The starting design is a 122-residue nanobody that lies across several strands and an adjoining loop of its target, the proteinase inhibitor I42 chagasin domain-containing protein of Methanocella arvoryzae. All structures here are computer models, and all effects on binding are predicted by scoring them, not measured.

Target sequence: MYSNNNQNYNVKFMTTIAGLGSNGQVLEIHLRERLEIRLPESRISGYMWKYHEPGCPRLQLEDSDYREKGEARFTGLGERWWRFNAIATGECRLVFSLIRPWSAPSQEYFIVVRVS

Starting nanobody: QVQLQESGGGLVQAGGSLRLSCAVSGSGFIISLVDWYRQAPGKQRELVASLHRRVSANYADSVKGRFTITRDNAKNTVYLQMNSLKPEDTAVYYCHAYVKFSGLPDAIFSYWGQGTQVTVSS

Modelled complex:
Amino acid sequence: MYSNNNQNYNVKFMTTIAGLGSNGQVLEIHLRERLEIRLPESRISGYMWKYHEPGCPRLQLEDSDYREKGEARFTGLGERWWRFNAIATGECRLVFSLIRPWSAPSQEYFIVVRVS
Amino acid sequence: QVQLQESGGGLVQAGGSLRLSCAVSGSGFIISLVDWYRQAPGKQRELVASLHRRVSANYADSVKGRFTITRDNAKNTVYLQMNSLKPEDTAVYYCHAYVKFSGLPDAIFSYWGQGTQVTVSS
Repeated sequence: MYSNNNQNYNVKFMTTIAGLGSNGQVLEIHLRERLEIRLPESRISGYMWKYHEPGCPRLQLEDSDYREKGEARFTGLGERWWRFNAIATGECRLVFSLIRPWSAPSQEYFIVVRVS
Repeated sequence: QVQLQESGGGLVQAGGSLRLSCAVSGSGFIISLVDWYRQAPGKQRELVASLHRRVSANYADSVKGRFTITRDNAKNTVYLQMNSLKPEDTAVYYCHAYVKFSGLPDAIFSYWGQGTQVTVSS
């Protein structure tokens, strides 16, 4: 029986998006692909998402910012995002907390990433 | 309310073994991820072993092949088997768990135990 498993040229440079629905889950991505984490954050709440370092050595953080969504001027609704590049194979995790000074975190988020 | 209680620490000679236990009490949740951390005096707390519900265990390089993390779902207890102990393994060991409550599908909560001392003499 012959095997037909060749390299898949269509897998490189894909970006996987993960939000609150992926909290506590395992994601599988390929080497050189990107992962973007998007977490909701209210600008008026006083809470900000913190990405915990050292993170995952198999992922390189490329950029992060906050963006307002739609008609957020009155509500302060938006999201904070982080974009990572998969630079090595293996398994590790990313951990985030929604915090403000002098308070316990109001939410926690983690994701286990497997890079193959 | 979720509570974590470690046990099994103590004094042991180099080359010896200990088994730490982390009993997780409470109801209405599943344990998504359990970690063992350790902290030696004057050092930062470091991750030693992790066990996620859906993937195989993960270990710090310094303990691979010597430590094994396992879980007994019937007892809601997580174990750290520590073999071939070295003086540099001396630390307070903490368990840390992330849980999901059945009524809160998008939320994760985490809890720390109080720690158990492990001392490895030469």

Numbering is sequential along each chain and follows no antibody scheme. The binder's L33, H52, Y98 and I108 surround target F110, while its D35 forms a salt bridge, and its Y37 a hydrogen bond, with target R93. In CDR2, H52 hydrogen-bonds to the backbone of target G24, V55 rests against target V26 and E91, and N58 hydrogen-bonds to that glutamate. In CDR3, K100 and D106 hydrogen-bond to target N23, and S110 to target E108.

## Candidate 1: positions 54 and 100

With R54W and K100Q, the nanobody ranks far lower than the starting design. Binder R54 only grazes target Q25, whereas K100 donates a hydrogen bond to the backbone of target N23. Disturbing that bond or removing two positive charges may be responsible, but the candidate cannot be placed reliably, so its contacts are unknown.

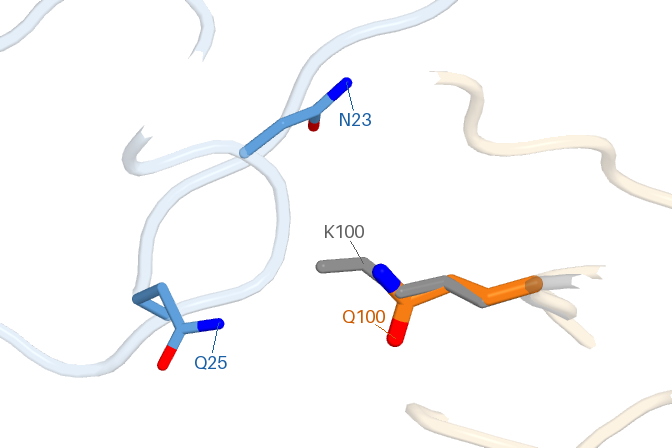
K100Q overlaid on the earlier design's pose near target N23 and Q25, with the old side chain gray, the new one orange and target residues blue. Throughout, dashed lines are the polar contacts of just the one model drawn; a bond that most other predictions lack is treated as absent in the text.

## Candidate 2: positions 32, 33, 108 and 110

Combining S32F, L33I, I108V and S110A makes predicted affinity much lower. The first three alter residues next to target F110, and alanine lacks the hydroxyl that binder S110 offers target E108. No dependable binding geometry emerges, and no single substitution can be blamed.

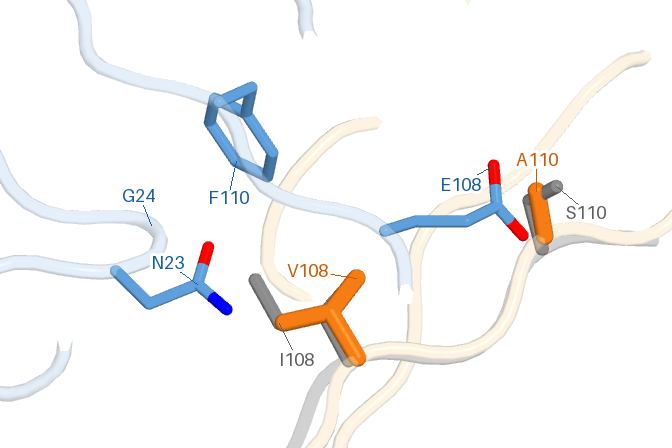
I108V and S110A superimposed on the earlier pose, beside target N23, G24, E108 and F110.

## Candidate 3: positions 52 and 55

The pair H52D and V55K is far inferior by the score. Besides its hydrogen bond, binder H52 covers target V26, F110 and V112, sharing V26 with binder V55. The new complex is too uncertain to interpret, though charged side chains would plausibly be costly on this nonpolar patch.

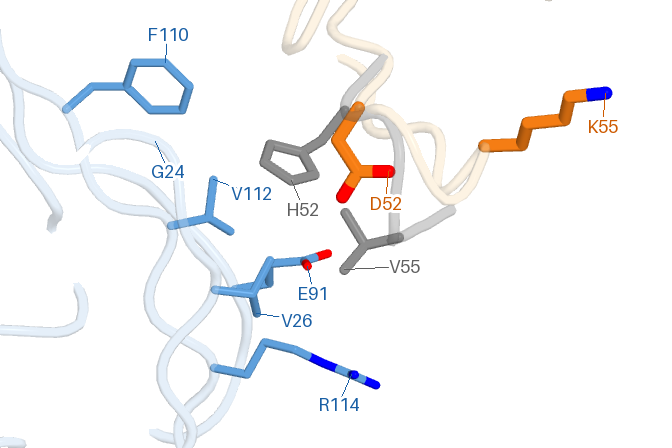
H52D and V55K on the earlier pose, with target G24, V26, E91, F110 and V112.

## Candidate 4: positions 98 and 106

The candidate bearing Y98F and D106N ranks higher than the starting design. Binder Y98 lies against target F110, while F98 also reaches target V95 and E108, perhaps because the ring settles more closely without its hydroxyl. Binder N106 keeps the backbone hydrogen bond to target N23 and adds contact with target L20. Either substitution could account for the gain, and both are carried forward in the best design so far.

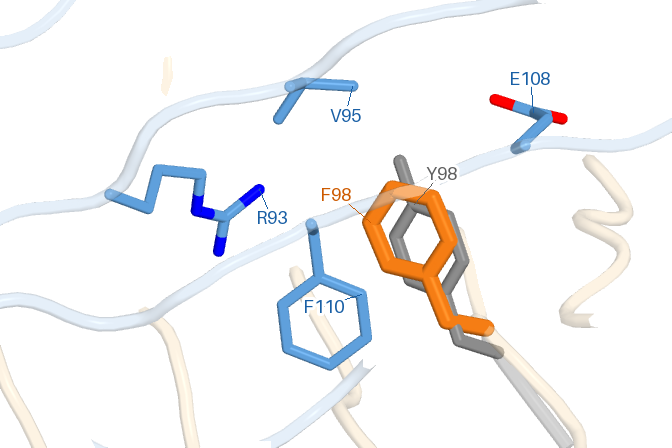
Y98F among target R93, V95, E108 and F110.

## Candidate 5: positions 33 and 100

Predicted affinity is far lower with L33I and K100W than for candidate 4. Isoleucine moves the branch point of a side chain that touches target R93 and F110, and tryptophan replaces the amine bonded to target N23 with a bulky ring. Either might spoil the fit, but modelling yields no trustworthy arrangement to examine.

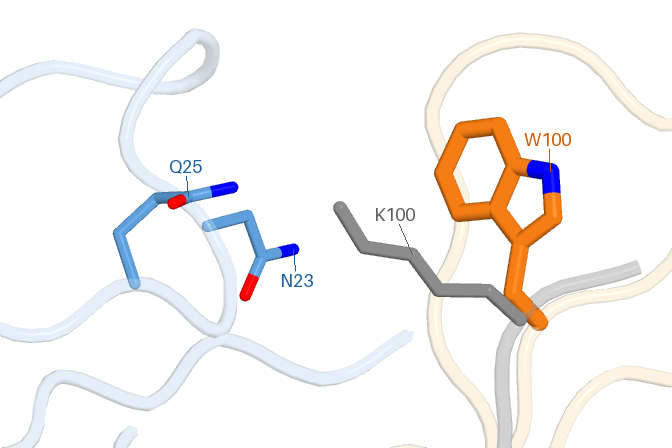
K100W overlaid on the earlier pose near target N23 and Q25.

## Candidate 6: positions 33, 50, 58 and 109

Together, L33T, S50R, N58R and F109Y rank far lower than candidate 4. There, binder L33 meets target R93 and F110, while S50, N58 and F109 lightly brush target R93, E91 and the S106/E108 region, respectively. The candidate's placement is unresolved; lost nonpolar contact and repulsion between binder R50 and target R93 are possible causes.

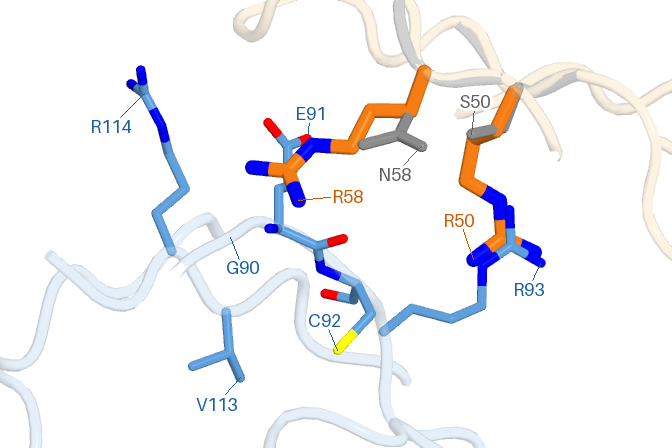
N58R and S50R on the earlier pose, near target E91, R93 and R114.

## Candidate 7: positions 32 and 110

Adding S32A and S110R gives a design superior by the score to candidate 4. Binder R110 exchanges serine's hydrogen bonds for a salt bridge with target E108 and lies along that residue, while A32 preserves contact with target F110. Binder I108 now also touches target E108, although K100 loses its bond to target N23. The charge pair is the likeliest benefit, but it is not tested alone. This becomes the best design so far.

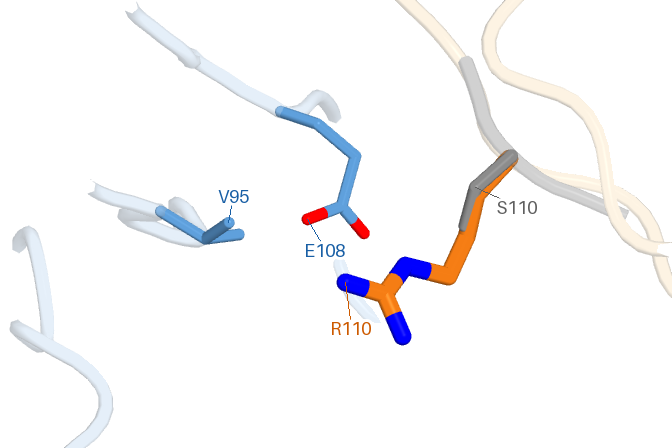
S110R beside target V95 and E108.

## Candidate 8: positions 33 and 98

The substitutions L33I and F98M lower predicted affinity relative to candidate 7. Binder I33 retains leucine's partners, but M98 keeps only target V95 and F110, losing E108. A flexible methionine may fill this space less well than a flat ring. Binder K100 regains its hydrogen bond and A107 meets target Q107, evidently without compensating.

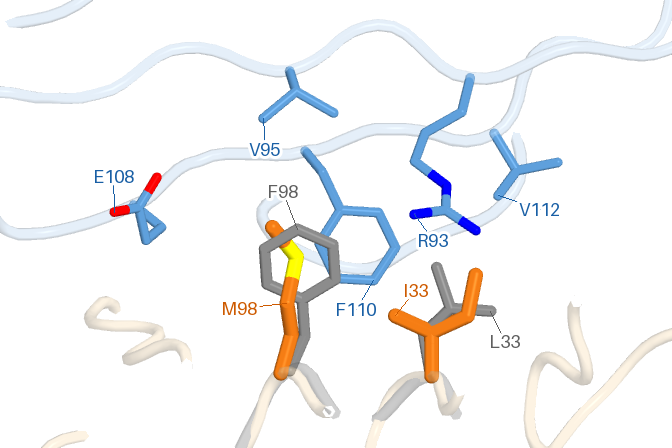
F98M and L33I with target R93, V95, E108, F110 and V112.

## Candidate 9: positions 30, 58, 98 and 110

A candidate with I30T, N58D, F98R and R110S ranks lower than the best design so far. Binder position 30 makes no lasting contact in either form, and D58 loses the hydrogen bond to target E91. The salt bridge to target E108 passes from binder position 110 to R98, which also sits near the positive target R93. That repulsion may offset the relocated bridge.

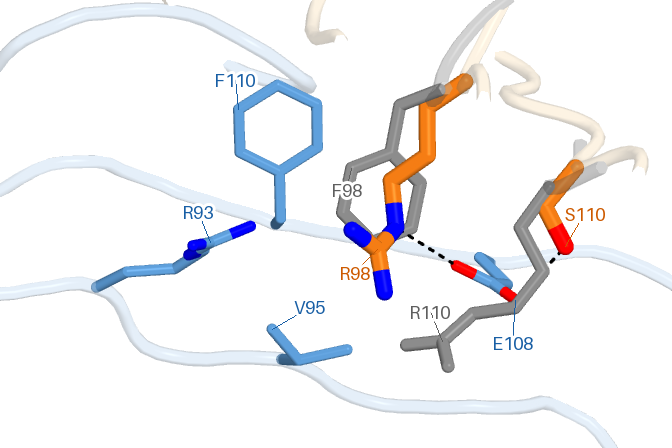
F98R and R110S among target R93, V95, E108 and F110.

## Candidate 10: positions 58, 98, 107 and 110

The set N58D, F98Y, A107F and R110S is inferior by the score. Binder D58 brings a negative charge close to target E91, Y98 touches only target F110, and S110 offers target E108 a hydrogen bond in place of a salt bridge. Binder I108 also loses its backbone pairing with that glutamate. These changes appear to outweigh the contact binder F107 gains with target Q107.

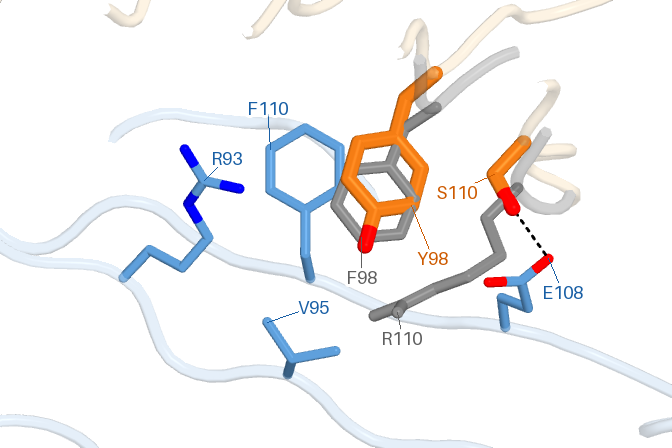
F98Y and R110S beside target R93, V95, E108 and F110.

## Candidate 11: positions 35, 98, 100 and 108

With D35Y, F98M, K100L and I108Y, predicted affinity is much lower. Tyrosine cannot reproduce the salt bridge from binder D35 to target R93, and a second tyrosine may crowd the space between target N23, E108 and F110. Both explanations are tentative, since no convincing complex is obtained.

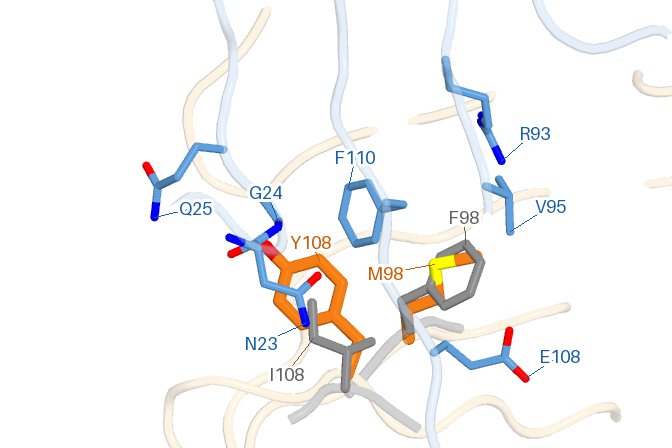
I108Y and F98M on the earlier pose, with target N23, R93, V95, E108 and F110.

## Candidate 12: positions 33 and 108

The nanobody ranks far lower when it carries L33F and I108N. Binder L33 and I108 both supply aliphatic surface to target F110; one now becomes bulkier and the other polar. This could disrupt the nonpolar cluster, although the candidate's orientation is too uncertain to show it.

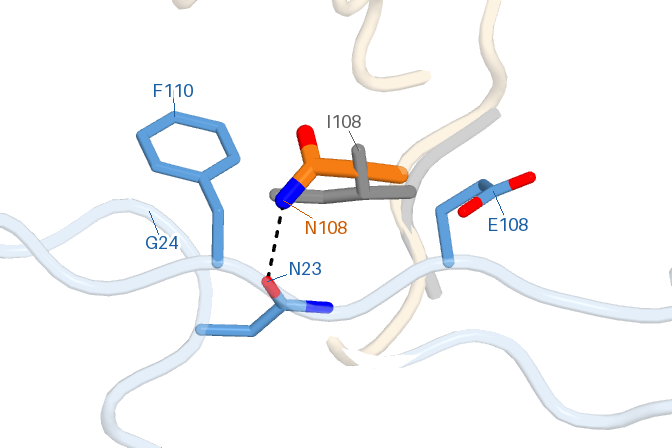
I108N near target N23, G24, E108 and F110.

## Candidate 13: positions 33 and 107

Introducing L33D and A107Y leaves the design far inferior by the score. Binder D33 forms a salt bridge with target R93 and still touches F110, while binder Y107 meets target Q107. Elsewhere, binder H52 parts from target V26, and N106 from target L20. The contacts alone hardly explain so large a drop; stripping water from a carboxylate beside an aromatic ring may cost more than the bridge returns.

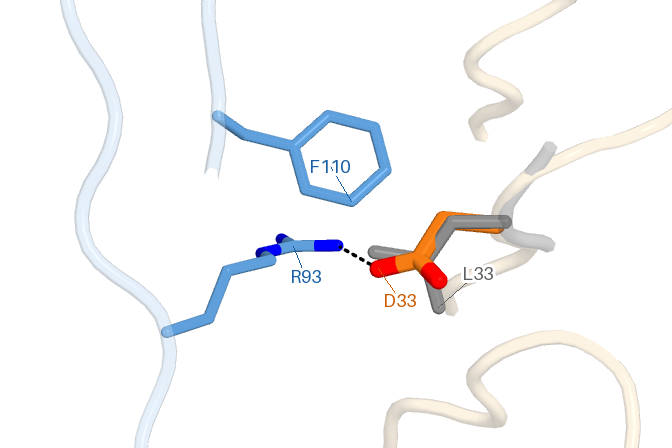
L33D beside target R93 and F110.

## Candidate 14: positions 35 and 55

For D35W with V55R, predicted affinity is far lower. Tryptophan removes the charge that pairs with target R93, and arginine replaces a nonpolar neighbour of target V26. No reliable placement is found, but the result echoes candidates 3 and 11, which make similar chemical changes.

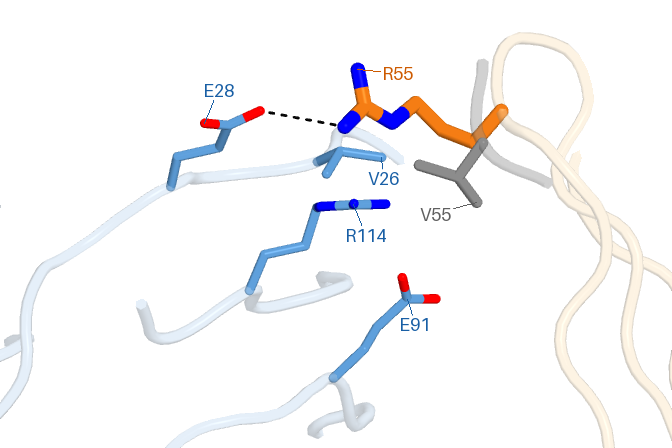
V55R near target V26, E28, E91 and R114.

## Candidate 15: positions 106 and 108

The combination of N106H and I108Q ranks lower than the best design so far. Binder H106 still engages target L20 and N23, and Q108 keeps all of isoleucine's partners, including the backbone bond to target E108. The contacts do not account for the decline, though a polar amide may suit target F110 less well.

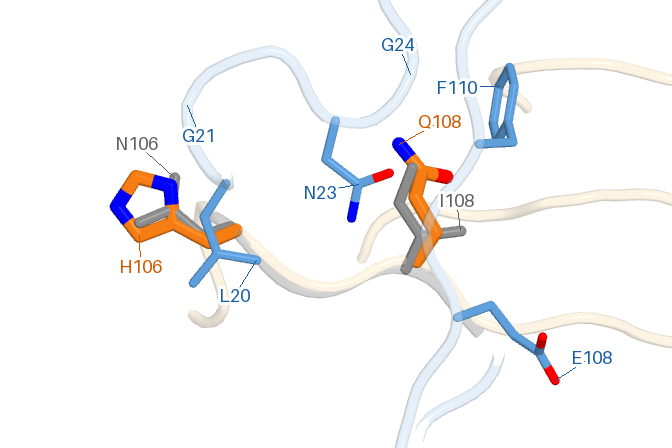
I108Q and N106H with target L20, N23, E108 and F110.

## Candidate 16: positions 108 and 109

The substitutions I108F and F109Y prove markedly inferior by the score. Binder F108 keeps the existing contacts and adds target G24, while Y109 remains peripheral and N106 loses target L20. The larger ring at position 108 may displace CDR3, so touching more residues need not mean fitting better.

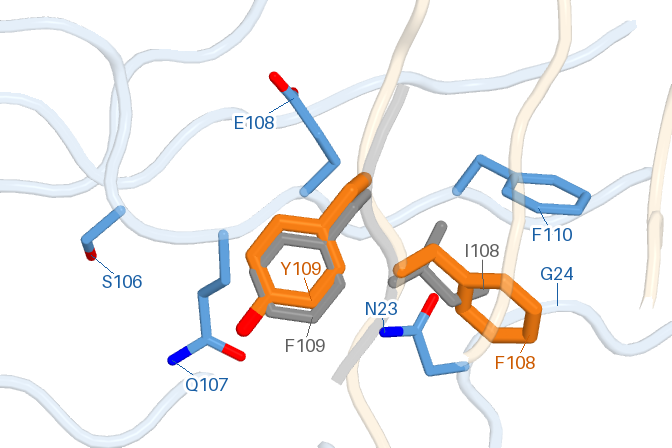
I108F and F109Y near target N23, G24, S106, Q107, E108 and F110.

## Candidate 17: positions 98, 107, 109 and 110

Predicted affinity is much lower with F98D, A107I, F109L and R110D. Binder A107 and F109 only skim the target, but F98 and R110 both engage target E108. Aspartates there remove an aromatic contact and a salt bridge and would be expected to repel the glutamate, although no credible complex is available to confirm this.

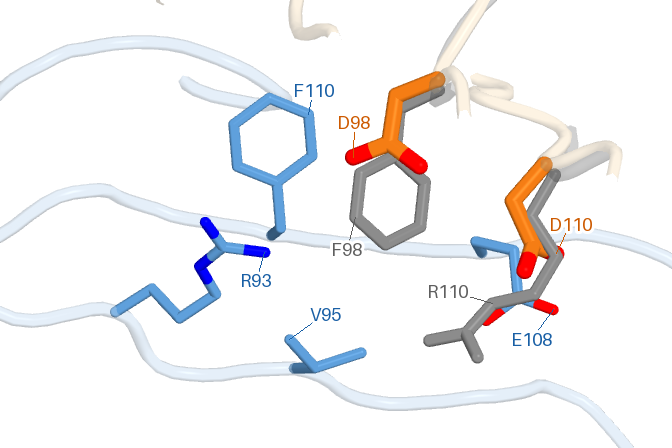
F98D and R110D on the earlier pose, with target R93, V95, E108 and F110.

## Candidate 18: positions 55, 57, 102 and 108

With V55L, A57P, S102T and I108V, the design ranks higher than candidate 7. Binder L55 extends beyond target V26 to V112 and R114, V108 preserves isoleucine's contacts, and K100 recovers its bond to target N23. Binder positions 57 and 102 make no persistent contact before or after. Leucine's longer reach is a plausible source of the gain, but the effects cannot be separated, and all four substitutions are kept.

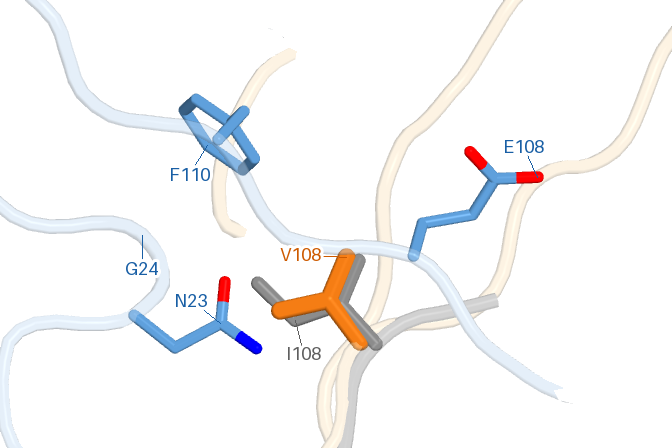
I108V beside target N23, G24, E108 and F110.

## The resulting design

Candidate 18 is the best design overall. It carries S32A, V55L, A57P, Y98F, S102T, D106N, I108V and S110R, and its predicted affinity is far higher than that of the starting design, although its interface is modelled with only moderate confidence.

Final sequence: QVQLQESGGGLVQAGGSLRLSCAVSGSGFIIALVDWYRQAPGKQRELVASLHRRLSPNYADSVKGRFTITRDNAKNTVYLQMNSLKPEDTAVYYCHAFVKFTGLPNAVFRYWGQGTQVTVSS

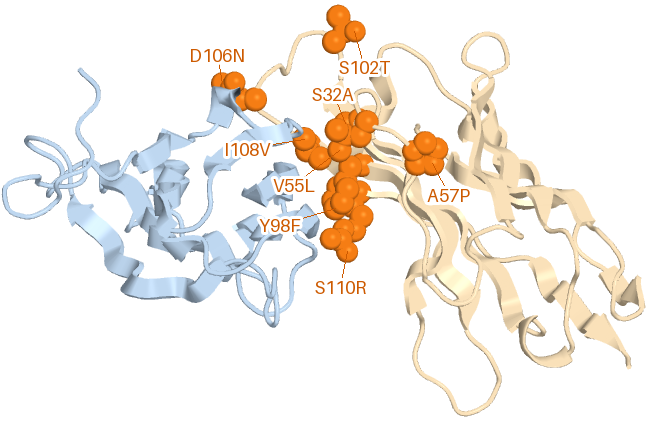
The final complex, with the target pale blue, the binder pale orange and side chains that differ from the start as orange spheres.

## What the predictions favor

Because every candidate changes several residues, the preferences at individual positions are inferred. The predictions favor a closely fitted, largely nonpolar cluster around target F110: on the binder, a small residue at 32, leucine at 33, histidine at 52, phenylalanine at 98, and valine or isoleucine at 108, whose backbone pairs with target E108. An aliphatic residue at binder position 55, leucine in the best design, extends this surface over target V26 and V112.

Around that cluster they favor complementary polar groups, with binder D35 opposite target R93 and binder R110 opposite target E108. Neutral asparagines suit binder position 58, beside target E91, and position 106, beside target L20 and N23. In the final model, binder S50, R54 and K100 add hydrogen bonds to target R93, Q25 and N23, respectively.

The predictions disfavor designs that replace binder L33, D35 or K100, put charge at 33, 52, 55 or 98, place an aromatic or polar side chain at 108, or bring acidic residues up to target E91 or E108. An added salt bridge or a larger side chain appears to help only where the nonpolar fit around target F110 is preserved.